Engineer: The target is a DUF6265 family protein from Fulvivirga, possibly one domain of it: MKATNSIGTIMAAAISFFLINPVSAQEKEFNIDNYQWLVGHWIGDGFGGVSEELWAPPVDGVMMGMYRNVQNGKVSFYELINLSKEGMRLKHFKSDLVAWEDKEEMVKFELLDFDDNTLVFDALKIYKVDIDNIKMELRLNNKGEIKIETFQFARQK

The starting design is an 84-residue minibinder: SRKSIVERIEDLIEEYDIEPFERQVLIPALQMALLGGKVVSTSPVRSVAEDVDSEEFREEIMSALDELEEAMEEGDEDAIFNLN

Where does it sit?

Analyst: All structures and binding outcomes here are computed, not measured. The site is mostly strands, with adjoining loops. Binder helix 2 lies across target F47, S76, F77, H92 and V107. Helices 2 and 3 share target W100, while helix 1 reaches target K143.

Engineer: What do M32F, P44G and S47T do in the first round?

Analyst: Computed binding goes up, and all three enter the working design. F32 keeps methionine's contacts with target H92 and V107 and adds the aromatic F47. G44 largely withdraws from target W100, while T47 keeps a hydrogen bond to that residue's backbone but loses one to target K94. Better ring packing may contribute, but no change is isolated.

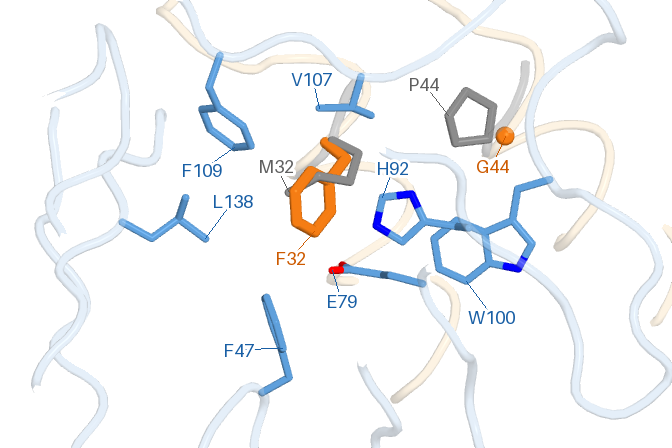
M32F and P44G, with old side chains gray, new ones orange, and target residues including F47, H92 and W100 blue. These views use one predicted model apiece and draw its polar contacts as dashes; some don't hold up in repeat predictions, and the text doesn't count them.

Engineer: What about E10D, E14L and L34Y?

Analyst: That design ranks lower and is dropped. D10 keeps the hydrogen bond to target K143's backbone, and position 14 still only grazes that lysine. Y34 in helix 2 settles against target N141, which leucine hardly reached, while contacts with target W100 and V107 are lost elsewhere. The ring may nudge the helix.

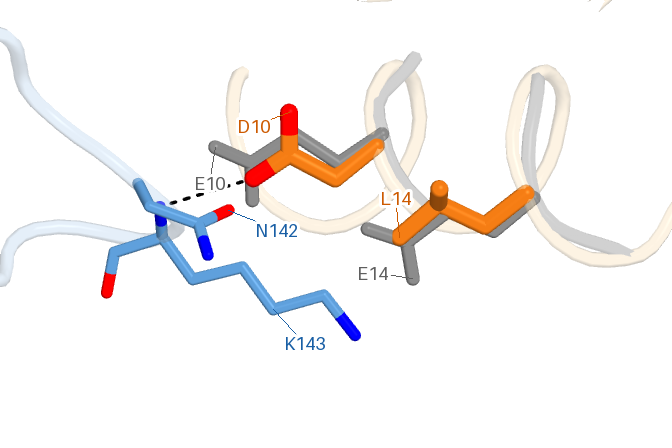
E10D and E14L beside target N142 and K143.

Engineer: And F21N with Q31D?

Analyst: Computed binding holds level, so neither is kept. N21 gives up phenylalanine's packing against target Q71 and K74 through S76. D31 stays against target L140 and adds a salt bridge to K147. The loss and gain might cancel, or both might matter little.

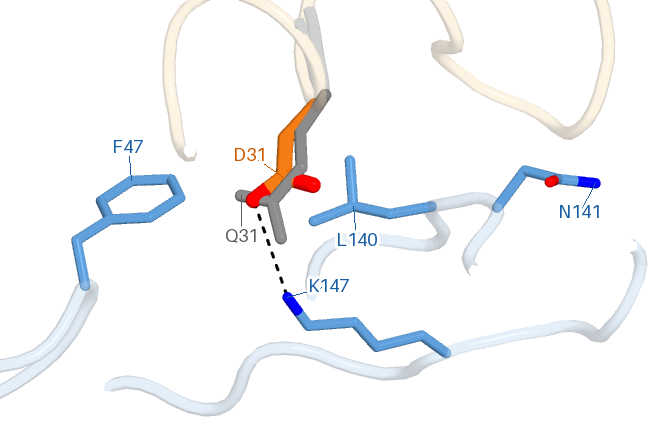
Q31D with target F47, L140, N141 and K147.

Engineer: How do E74A and L83A fare?

Analyst: They rank about the same and are left out. Neither position, in helix 4 and the tail respectively, holds a lasting contact with the target before or after.

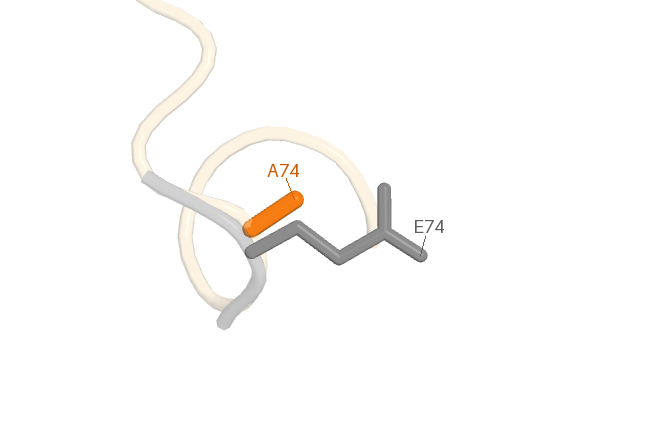
E74A, with no target residue near enough to draw.

Engineer: What happens with E10Y and E14M?

Analyst: The prediction hardly moves, and the working design stands. Y10 trades the hydrogen bond to target K143 for one to N142 and lies against both, while M14 loses a marginal contact. This edge of the interface seems to accept varied chemistry.

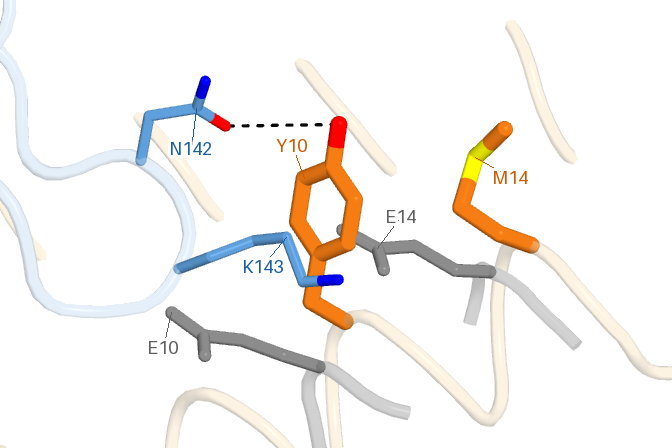
E10Y and E14M near target N142 and K143.

Engineer: And L35I with T47V?

Analyst: It is roughly a tie in the prediction, so neither carries forward. In the binder's loop, I35 meets target F109, A123 and L138 just as leucine does. V47 lacks the hydroxyl that bonds to target W100's backbone, but rests against K94 and W100. Binder S43 picks up a bond to that backbone, perhaps compensating.

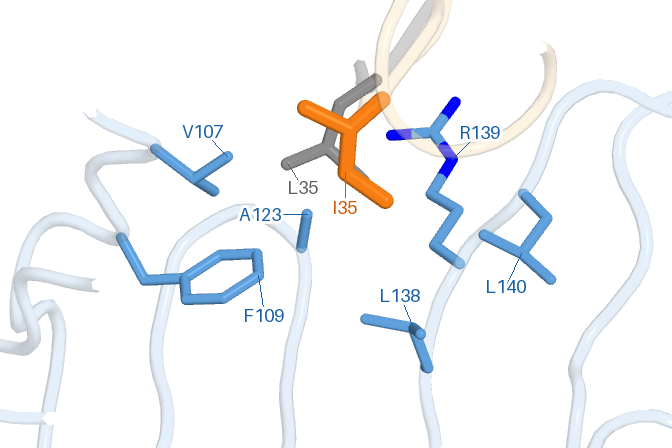
L35I among target F109, A123 and L138.

Engineer: What comes of F21N, G37P and G44E?

Analyst: Computed binding falls sharply, and the set is discarded. N21 again sheds the ring's packing, and P37 in the loop loses a faint touch on target N141. E44 presses against target W100 and E101, putting two negative charges together where glycine left room. Repulsion is plausible, though the other changes may share the blame.

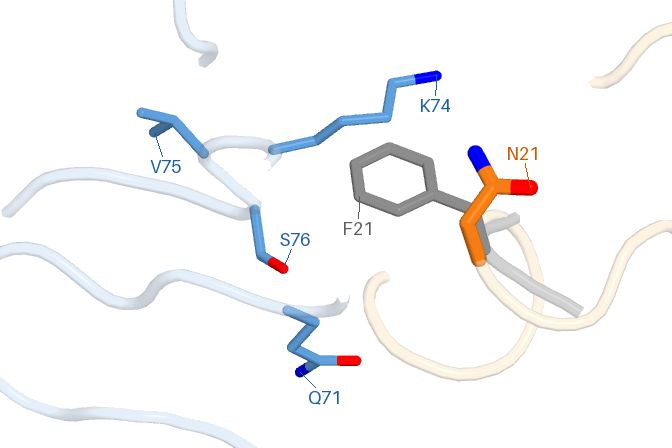
F21N facing target Q71, K74, V75 and S76.

Engineer: How about V25F and T47I?

Analyst: They come out far behind in the prediction and are dropped. F25 reaches target Q71 but leaves W100, and binder F21 and Q24 lose contacts nearby. I47 trades its hydrogen bond for added packing on target K94 and V98. Since the V47 design loses that bond without evident cost, crowding by F25 seems likelier, although isoleucine's bulk could matter.

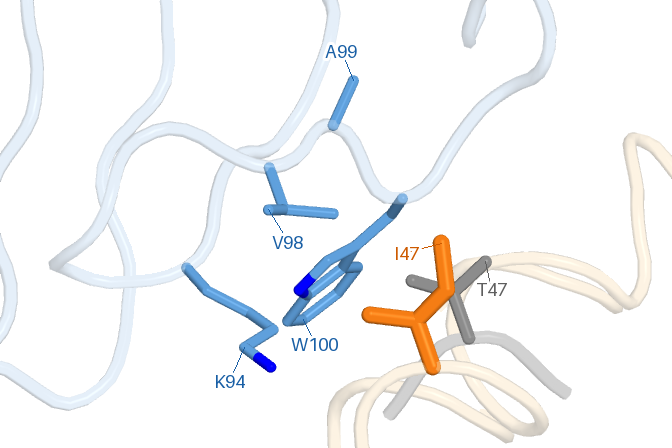
T47I beside target K94, V98, A99 and W100.

Engineer: What do E10N, F21W and L34H give?

Analyst: A poorer predicted binder, which is set aside. N10 loses the hydrogen bond to target K143, and W21, though aromatic, keeps none of phenylalanine's contacts. H34 gains a bond to target N141's backbone, apparently too little to compensate.

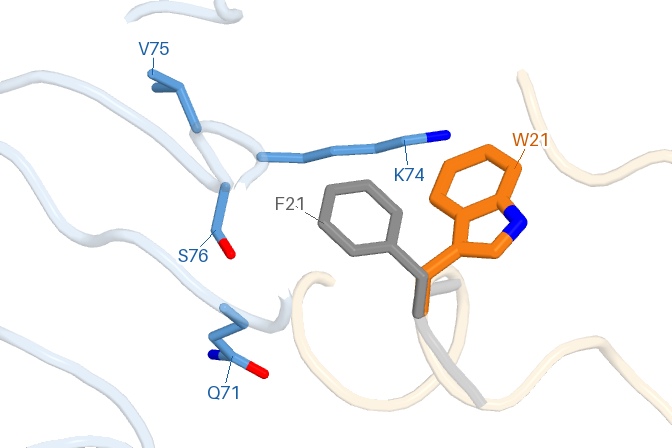
F21W with target Q71, K74, V75 and S76.

Engineer: And E10G, E14D and F32V?

Analyst: Computed binding is about unchanged, and the working design stays. G10 mostly releases target K143, while D14 forms a salt bridge with it. The smaller V32 keeps target H92 but loses F47 and V107. Either the ring is dispensable, or gains such as binder Q24's hydrogen bond to target N72 cover for it.

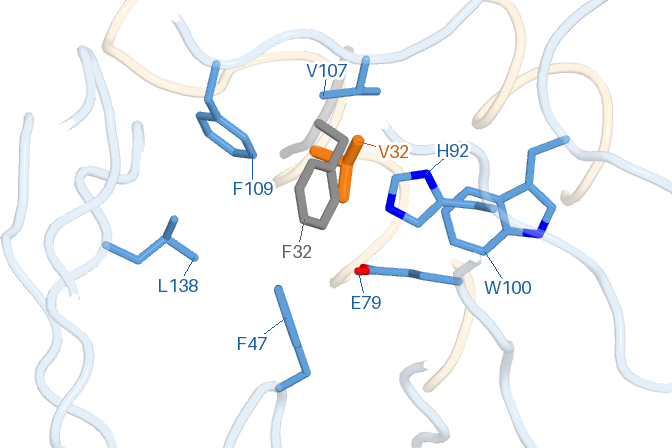
F32V among target F47, H92, W100 and V107.

Engineer: What about E14K with F32L?

Analyst: The pair ranks about level and is not adopted. K14 makes no lasting contact. L32 keeps target F47 and exchanges H92 and V107 for F77 and W100, suggesting that this patch accommodates several hydrophobic shapes.

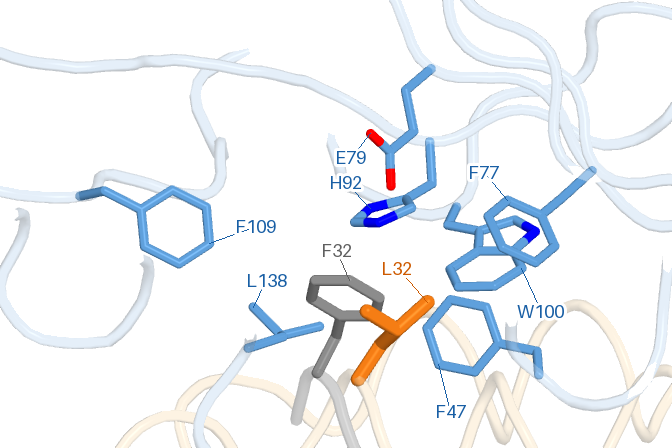
F32L with target F47, F77, H92 and W100.

Engineer: How do Q31D and G36P fare?

Analyst: They are expected to help, and both join the working design. D31 lies against target L140, as glutamine does. Where glycine had no stable contact, P36 meets target R139, L140 and I146, and binder K38 gains a hydrogen bond to target K108's backbone. Proline may shape the loop favorably, but its effect cannot be separated from D31's.

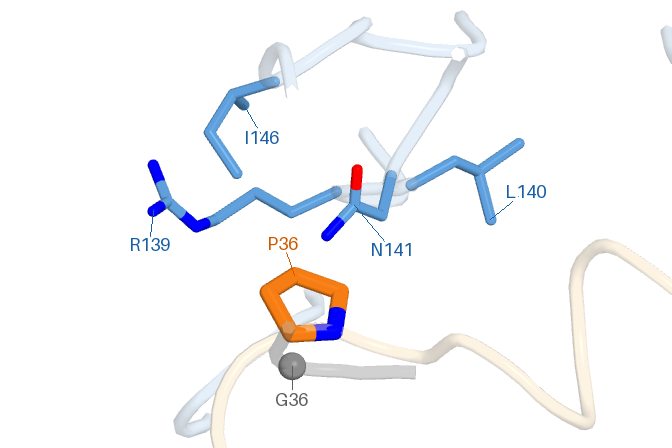
G36P beside target R139, L140, N141 and I146.

Engineer: What happens with A29K and F81Y?

Analyst: The design ranks far lower, so both are rejected. A29 in helix 2 rests against target W100. The longer lysine also reaches target F77 and bonds to H92, while binder F21 loses most of its packing. Y81 in helix 5 swaps packing on target N141 for a hydrogen bond. Fitting a charge among aromatic rings may cost more than the new contacts repay.

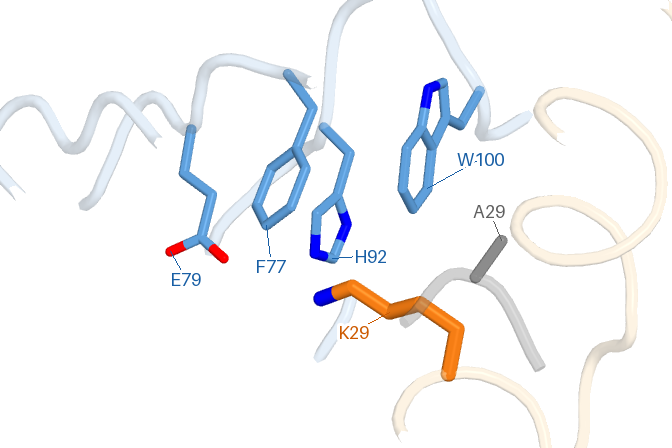
A29K among target F77, E79, H92 and W100.

Engineer: And A29K with F32H?

Analyst: This is a much poorer predicted binder, also rejected. It cannot be placed reliably on the target, so there are no new contacts to interpret. Both changes put polar groups where nonpolar ones met the target's aromatic patch. A29K is the shared suspect, though it never appears alone.

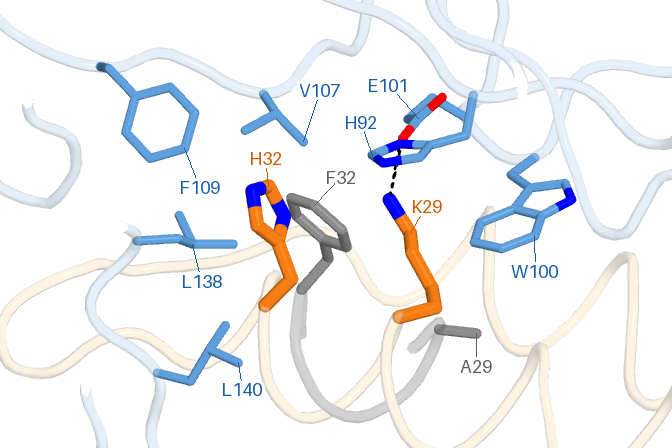
F32H and A29K with target H92, W100, V107 and L138.

Engineer: What do P36K and V40N do?

Analyst: Computed binding rises, and both are kept. K36 leaves proline's partners to form a salt bridge with target D122, touch A123 and hydrogen-bond to K108's backbone. Binder K38 loses its own links to target K108, F109 and D122, so lysine may be better placed at 36. Loop position 40 has no stable contact either way, but an indirect effect is possible.

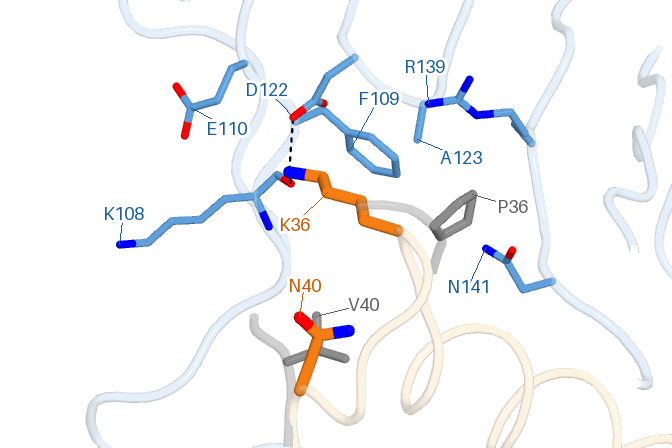
P36K and V40N with target K108, F109, D122 and A123.

Engineer: Which design is best overall?

Analyst: The one carrying Q31D, M32F, G36K, V40N, P44G and S47T. It ranks far higher than the start, with a confidently predicted interface: SRKSIVERIEDLIEEYDIEPFERQVLIPALDFALLKGKVNSTSGVRTVAEDVDSEEFREEIMSALDELEEAMEEGDEDAIFNLN

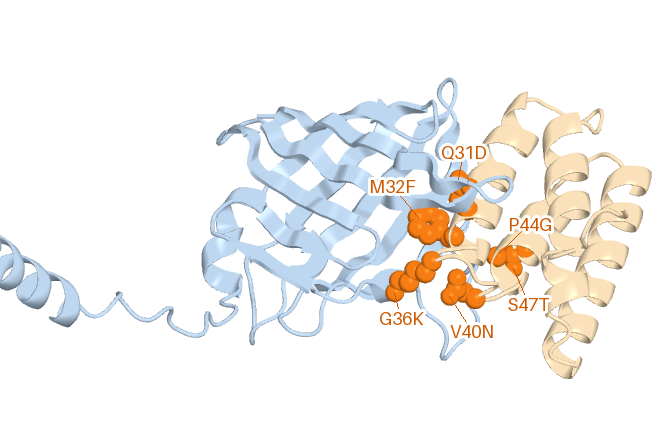
The final complex, with the target pale blue, the binder pale orange and side chains that differ from the start as orange spheres.

Engineer: So what does this target want from a binder?

Analyst: The predictions favor a closely fitted nonpolar center. Binder P28 and a hydrophobic residue at 32 cover target F47, F77 and H92, with leucine or isoleucine at 35 against target F109. Small A29, threonine or valine at 47, and V48 surround target W100. Binder F21 and V25 cover the strand around target S76.

At the rim, the favored design pairs opposite charges: binder K36 with target D122, and binder D31, D51 and D11/E14 with target K147, K94 and K143 respectively. Binder positions 10 and 14 nevertheless appear tolerant.

The predictions disfavor designs with lysine at 29, phenylalanine at 25 or glutamate at 44, and less strongly those with a ring at 34 or tryptophan at 21. Each comes with other changes, so these cautions remain inferences.